Interviewer: What surface of the target does the binder cover?

Designer: A patch of helices and adjoining loops, where hydrophobic side chains lie among polar groups and exposed backbone. The target is a nucleotidyl transferase of the AbiEii/AbiGii toxin family, from Bacillota. Every structure, and every gain, loss or lack of change in affinity, is a computed estimate rather than a measurement.

Interviewer: The target sequence is: MKVQSIERTLADKIFAICDYYLQDNITRHSRHLYDIYKLLPLVPLDDTFKNLILEVRNIRATSPICPSANPNISISKLLRQIVEKQSYKTDYDTLTIGLLDEKIPYNTAITALLEIIKSNIFE

The starting minibinder, 67 residues long, is: SEERREKAETLKAVLKSLYNQFKAIRAKLSPEEEALYRRAVSGDNKDYDLALRIYRIFVRKWEELQQ

Predicted starting complex, target first:
């Protein structure tokens, strides 16, 4: 099995959290929110990462199972909806928190999405 | 709800793109499934459950083609 880069892993998880949201498939997937929170400090949000995001988007768009990869879809808009509607909060508080070695509360983990939105890196 | 209406609009855009991109999926739609697609992507449709239903049909057709 090939080891995936930290940068690629972060990009994949951001697409995944948007895809699960669009597919009404939240249950047991809020762990991605914690993972994004842990990965984000390790990844510079720069032009190199932006180019990787475009690459990942192109790959994912060859499949219908990744609807957020569609070029007409704004990732920032989906992330804003997820934050504002707290769509992952119940799943996180009831399932994800119990799986974590470090008990990062939902309100802390969600700040990673806010940082991504502010960066405009997916636009 | 407002959230569901927004998700419906997003999924509607996705469906149009998939319909145009995946001709093999389109060819496997029954007349009933084709009619559902046309309803789901109509300009006045705000029904997220309808859009999600036809989206799941598209995914199933694609999975069959991968076998």
């Amino acid at each position: 099995m090939k080891v995936q880069s930290i940068e690629r892993t972060l990009a994949d998880k951001i697409f995944a959290i948007c895809d699960y949201y669009l597919q009404d498939n939240i249950t047991r997937h809020s762990r991605h929110l914690y993972d994004i929170y842990k990965l984000l400090p390790l990844v510079p949000l720069d032009d190199t990462f932006k180019n990787l995001i475009l690459e990942v988007r192109n790959i994912r768009a060859t499949s219908p199972i990744c609807p957020s990869a569609n070029p007409n879809i704004s990732i920032s808009k989906l992330l804003r909806q997820i934050v504002e509607k707290q769509s992952y909060k119940t799943d996180y508080d009831t399932l994800t928190i119990g799986l974590l070695d470090e008990k990062i509360p939902y309100n802390t983990a969600i700040t990673a999405l806010l940082e991504i939105i502010k960066s405009n890196i997916f636009e | 709800s407002e959230e569901r209406r927004e998700k419906a609009e997003t999924l509607k855009a996705v469906l149009k793109s998939l319909y145009n991109q995946f001709k093999a999926i389109r060819a496997k739609l029954s007349p009933e499934e084709e009619a559902l697609y046309r309803r789901a992507v109509s300009g006045d449709n705000k029904d997220y459950d309808l859009a999600l239903r036809i989206y799941r049909i598209f995914v199933r057709k694609w999975e069959e083609l991968q076998q």

How do they meet?

Designer: Mainly through the binder's first and fourth helices, which reach the target's Tyr21 to Asp24 and the stretch around its Pro64.

Interviewer: What does the binder mutation p.Leu18Arg do?

Designer: Predicted affinity decreases. Leu18, in the binder's first helix, rests against target Pro64. Arginine keeps that contact, reaches target Asn70 and hydrogen-bonds to the backbone of target Ala61 and Ser63. However, binder Phe22 leaves target Ser63, and binder Tyr55 loses its bond to target Gln23. A long, charged side chain may unsettle more than it adds here.

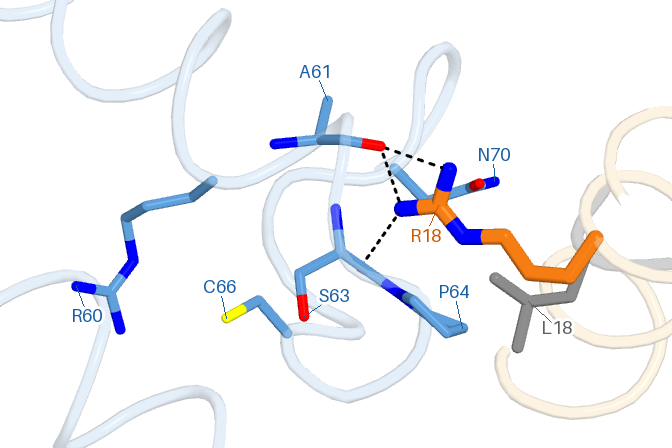
The p.Leu18Arg mutation, with the old side chain gray, the new one orange and target residues, including Ala61, Ser63, Pro64 and Asn70, blue. Dashes in these pictures mark polar contacts in a single prediction; the text follows the consensus of the predictions, so the two can differ.

Interviewer: And p.Arg56Met, in the fourth helix?

Designer: This mutant decreases predicted affinity. Binder Arg56 donates a hydrogen bond to the backbone of target Gln23. Methionine's side chain has no donor and finds no lasting contact, which probably explains the loss. Binder Gln21 also gives up its bond to the backbone of target Ala61.

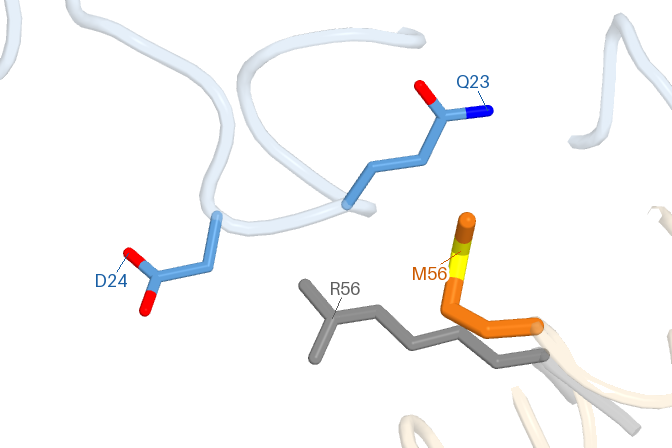
The p.Arg56Met mutation beside target Gln23 and Asp24.

Interviewer: What about p.Ala24Gly together with p.Ile25Val?

Designer: Predicted affinity is about the same, so the parent sequence, meaning the best design so far, stays. Both positions lie in the binder's second helix. Ala24 has no steady contact, Ile25 only grazes target Pro64, and neither replacement engages the target, although binder Val59 now meets that proline.

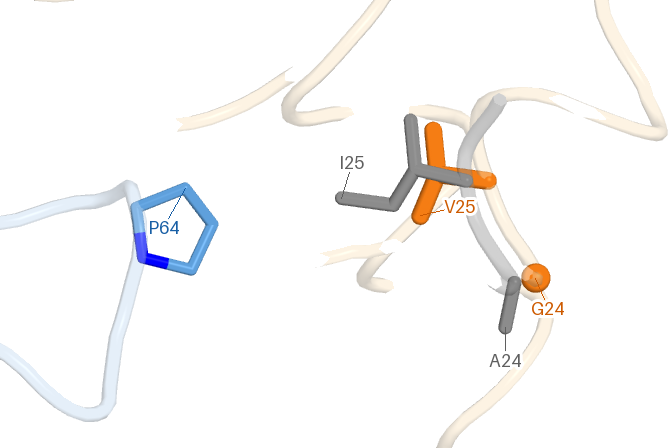
The p.Ile25Val and p.Ala24Gly mutations with target Pro64.

Interviewer: How does p.Gly43Ala with p.Tyr48Phe fare?

Designer: It leaves predicted affinity essentially unchanged. Binder position 43, in a loop, makes no stable contact either way. Tyr48, in the fourth helix, hydrogen-bonds to the backbone of target Leu22 and Asp24. Phenylalanine lacks the hydroxyl for that but still leans on Asp24. Binder Arg4 and Lys7 gain salt bridges to the same aspartate, possibly compensating.

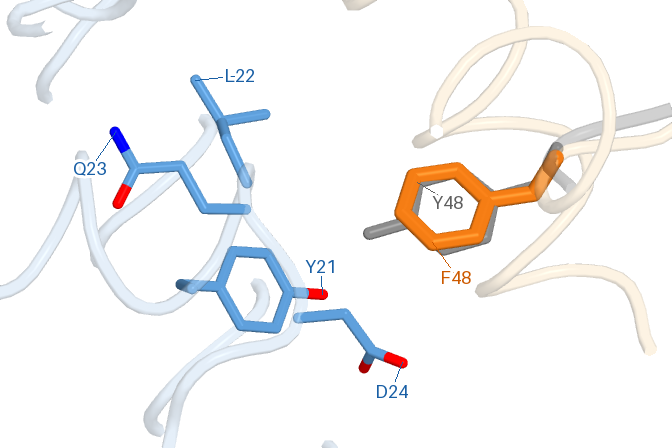
The p.Tyr48Phe mutation with target Tyr21, Leu22, Gln23 and Asp24.

Interviewer: What happens with p.Glu6Trp?

Designer: There is a decrease in predicted affinity. Glu6, in the binder's first helix, hydrogen-bonds to target Gln81. Tryptophan instead lies across target Lys77, Leu78 and Gln81, while binder Gln21 and Phe22 lose their respective contacts with target Ala61 and Ser63. Covering more surface here apparently does not repay what is lost.

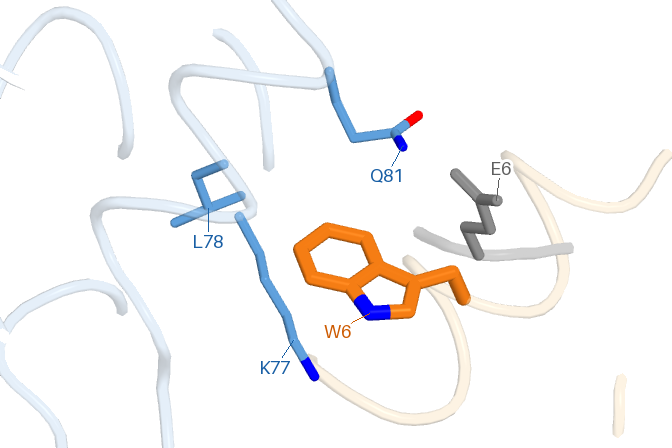
The p.Glu6Trp mutation with target Lys77, Leu78 and Gln81.

Interviewer: Further along that helix, what of p.Ser17Glu?

Designer: Predicted affinity holds roughly level. Binder Ser17 hydrogen-bonds to target Asn70, whereas glutamate simply rests against it. Elsewhere, binder Lys7 loses its bond to the backbone of target Tyr21, and binder Val59 reaches target Ile65. The serine's bond seems dispensable.

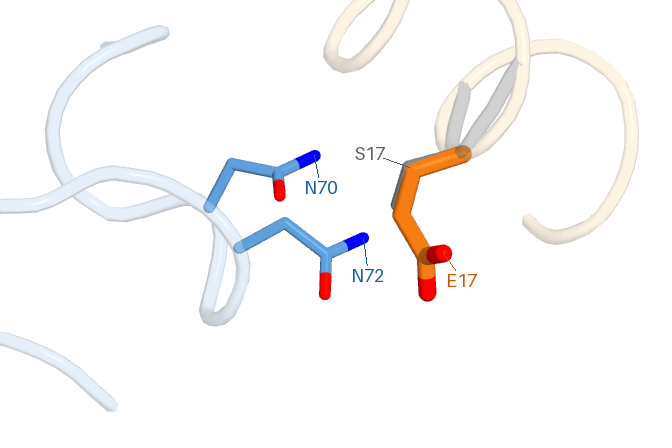
The p.Ser17Glu mutation near target Asn70 and Asn72.

Interviewer: And p.Tyr48Trp?

Designer: Predicted affinity decreases sharply. The mutant cannot be placed reliably on the target, so there are no new contacts to interpret. Binder Tyr48 sits against target Asp24, and phenylalanine is tolerated in the earlier pair. Perhaps the larger double ring does not fit, but that is an inference.

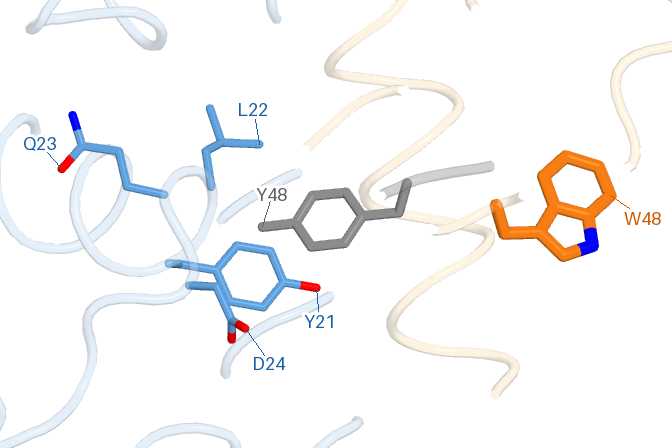
The p.Tyr48Trp mutation with target Tyr21 through Asp24.

Interviewer: What does p.Ala24Gly do alone?

Designer: On its own, it decreases predicted affinity. Neither residue holds a contact with the target, yet binder Gln21 loses its bond to target Ala61, and binder Phe22 leaves target Thr62 and Ser63. Glycine favors helices less than alanine does, so it may loosen this region, though the pair with p.Ile25Val shows no net penalty.

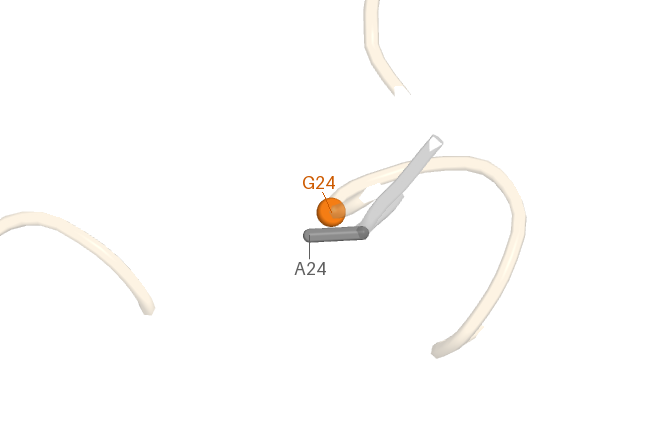
The p.Ala24Gly mutation, with no target residue close enough to draw.

Interviewer: How about p.Glu6Gln?

Designer: Predicted affinity decreases. Glutamine preserves the hydrogen bond to target Gln81, but the bonds from binder Gln21 to target Ala61 and from binder Tyr55 to target Gln23 disappear. Since glutamine and tryptophan both remove a negative charge, that charge may matter beyond the local bond.

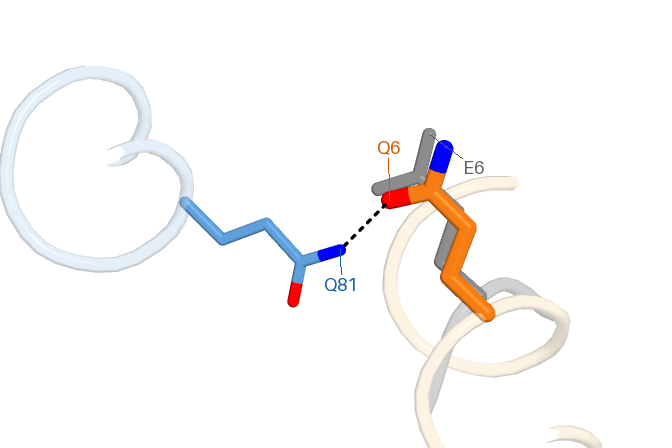
The p.Glu6Gln mutation beside target Gln81.

Interviewer: What comes of p.Ala13Pro with p.Glu63Leu?

Designer: Predicted affinity increases, and both mutations enter the parent sequence. In the binder's first helix, Ala13 only brushes target Asn70 and Ile73, while proline settles against target Asn72. Binder position 63, in the fourth helix, has no steady contact before or after. Binder Ser17 and Gln21 lose their hydrogen bonds to the target, and Phe22 leaves target Thr62. Proline usually strains a helix, but its compact ring may suit this target loop. Neither mutation can take the credit alone.

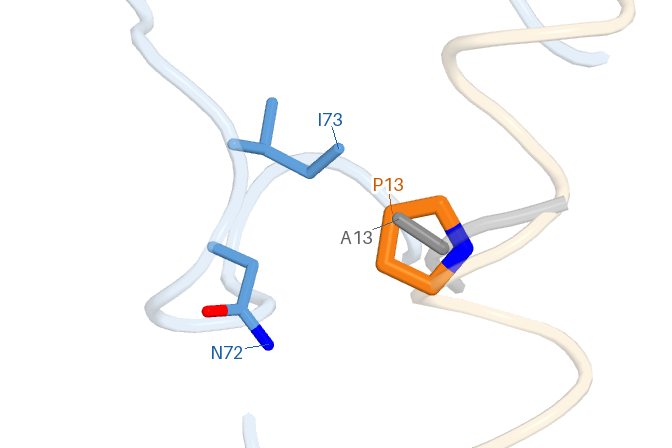
The p.Ala13Pro mutation with target Asn72 and Ile73.

Interviewer: On that parent sequence, what does p.Gly43Ala do?

Designer: It makes no appreciable difference to predicted affinity. Neither glycine nor alanine engages the target from this binder loop, so the extra methyl group seems harmless. It is not carried forward.

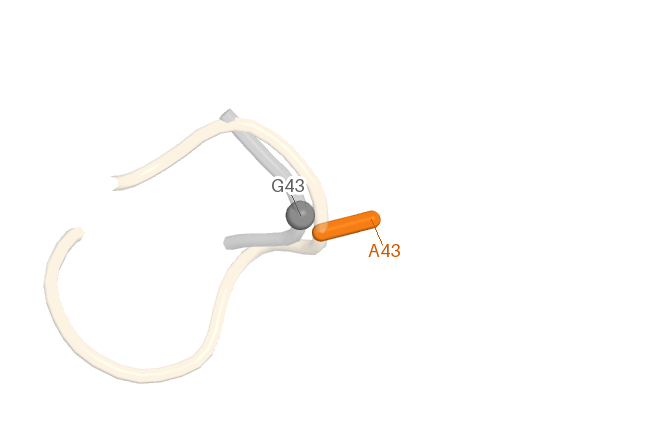
The p.Gly43Ala mutation, with no target residue within drawing range.

Interviewer: And p.Pro13Glu?

Designer: That decreases predicted affinity. The proline's contact with target Asn72 goes, and glutamate merely skims target Asn70 and Ile73. Binder Lys7 loses its bond to target Tyr21 and binder Val14 leaves target Asn70, although binder Phe22 regains target Thr62. This suggests proline is useful here, without telling us what binder Leu63 contributes.

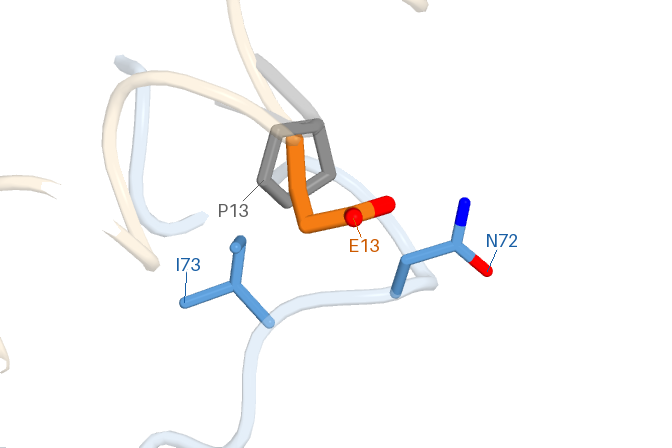
The p.Pro13Glu mutation with target Asn72 and Ile73.

Interviewer: Near the start of the first helix, what about p.Glu3Met?

Designer: The result is a large decrease in predicted affinity. Binder Glu3 hydrogen-bonds to target Tyr21 and Ser87 while lying against Tyr21 and Lys85. Methionine retains the packing but loses the bonds. The carboxylate therefore looks important, and its charge may also complement the target's nearby lysine.

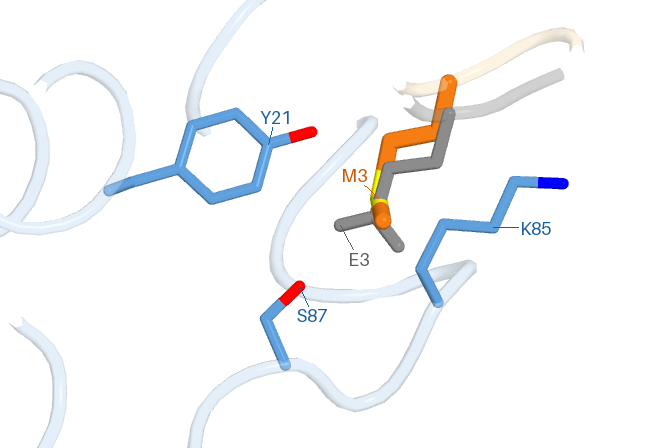
The p.Glu3Met mutation among target Tyr21, Lys85 and Ser87.

Interviewer: How does p.Arg56Gln turn out?

Designer: With glutamine, predicted affinity decreases. The bond to the backbone of target Gln23 vanishes, as does binder Tyr55's bond to that residue. New contacts from binder Arg4 to target Asp24 and binder Phe22 to target Ser63 apparently cannot compensate. Unlike methionine, glutamine can donate hydrogen bonds, so the site probably needs arginine's reach or charge.

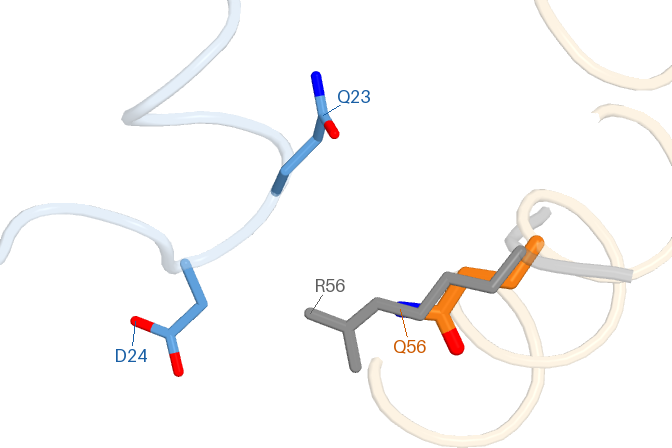
The p.Arg56Gln mutation beside target Gln23 and Asp24.

Interviewer: What does p.Ile25Val do alone?

Designer: It increases predicted affinity and joins the parent sequence. In this background, neither residue makes a lasting target contact. Binder Phe22 gains contact with target Pro64, while binder Trp62 leaves target Ile65. The smaller side chain may let its neighbors settle differently, but the contacts do not clearly explain the gain.

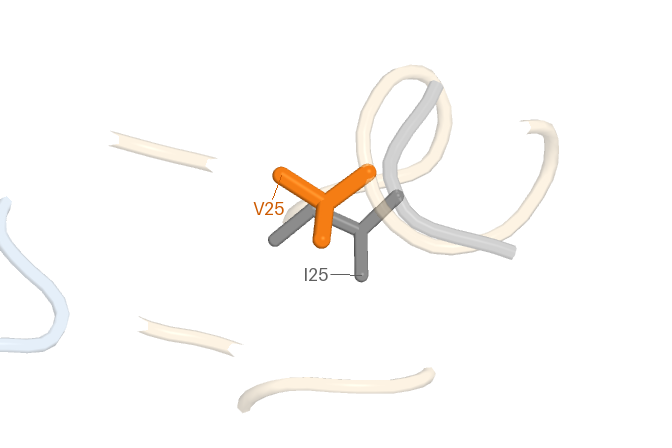
The p.Ile25Val mutation, with no target residue near enough to show.

Interviewer: And p.Tyr48Phe by itself?

Designer: Predicted affinity stays about where it is, and the parent sequence keeps tyrosine. Again the bonds to the backbone of target Leu22 and Asp24 go, the ring remains against Asp24, and binder Arg4 and Lys7 form salt bridges to it. The backbone of binder Pro13 also bonds to target Asn70. The hydroxyl appears replaceable, perhaps because these contacts stand in for it.

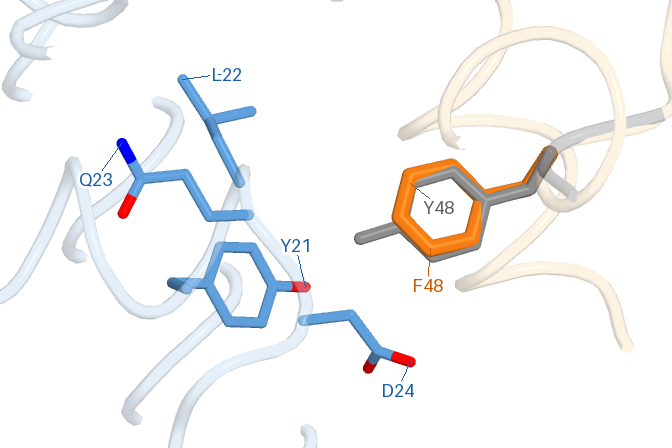
The p.Tyr48Phe mutation alongside target Tyr21 through Asp24.

Interviewer: What about the same substitution further along the fourth helix, p.Tyr55Phe?

Designer: Here predicted affinity decreases. Binder Tyr55 hydrogen-bonds to target Gln23 and the backbone of target Pro64, linking separate stretches of the site. Phenylalanine touches target Gln23 and Pro67 but cannot form that bridge, and binder Leu52 slips off target Asp24. This hydroxyl seems to do work that packing cannot replace.

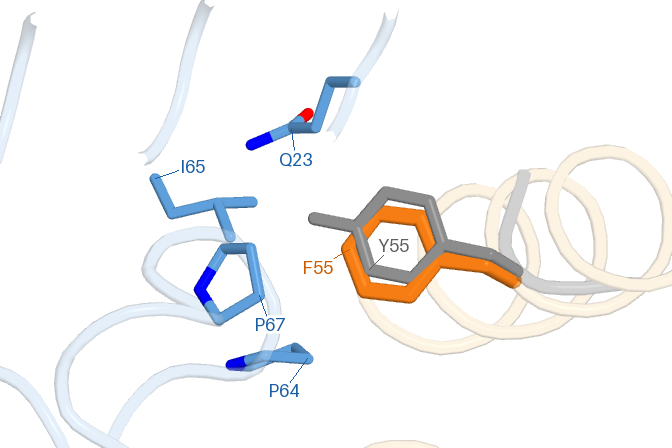
The p.Tyr55Phe mutation with target Gln23, Pro64, Ile65 and Pro67.

Interviewer: What is the effect of p.Arg4Gln?

Designer: Predicted affinity is much the same, so arginine stays. Neither residue holds a steady target contact from this first-helix position, and the backbone of binder Pro13 gains a bond to target Asn70. The salt bridge Arg4 makes in some mutants is absent from the parent sequence, so there is probably little to lose.

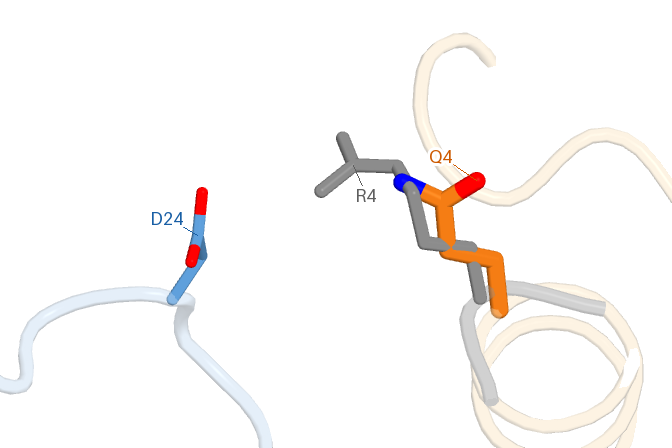
The p.Arg4Gln mutation near target Asp24.

Interviewer: Which design is best overall?

Designer: The one carrying p.Ala13Pro, p.Ile25Val and p.Glu63Leu. Its predicted affinity shows a large increase over the start, and its interface is modelled with confidence.

Its sequence is: SEERREKAETLKPVLKSLYNQFKAVRAKLSPEEEALYRRAVSGDNKDYDLALRIYRIFVRKWLELQQ

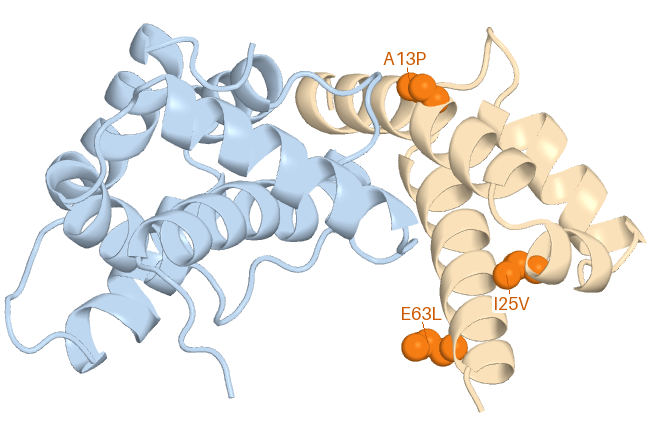
The whole final complex, with the target pale blue, the binder pale orange and the side chains that differ from the start as orange spheres.

Interviewer: So what does this target want from a binder?

Designer: The predictions favor well-placed polar groups around a hydrophobic center. On the binder's first helix, that means glutamate at position 3 for target Tyr21 and Ser87, and glutamate at 6 for target Gln81. On the fourth, it means tyrosine at 55 to bridge target Gln23 and Pro64, arginine at 56 to reach the backbone of Gln23, and either tyrosine or phenylalanine at 48 against target Asp24.

In the final model, binder Leu18, Phe22, Val59 and Trp62 surround target Pro64, while binder Thr10 and Val14 cover target Ile73, though of these only Leu18 is probed by a mutation. The predictions also favor proline at binder position 13, beside target Asn72 and seen only together with binder Leu63, and valine at 25, away from direct contact. Binder positions 4, 17 and 43 tolerate the substitutions tried.

Above all, they argue against replacing the binder's Glu3 with a nonpolar residue such as methionine, or putting tryptophan at 48. They also disfavor removing the charge at 6 or 56, dropping the hydroxyl at 55, arginine at 18, glutamate at 13, and glycine alone at 24. On this surface, extra contacts do not by themselves increase predicted affinity.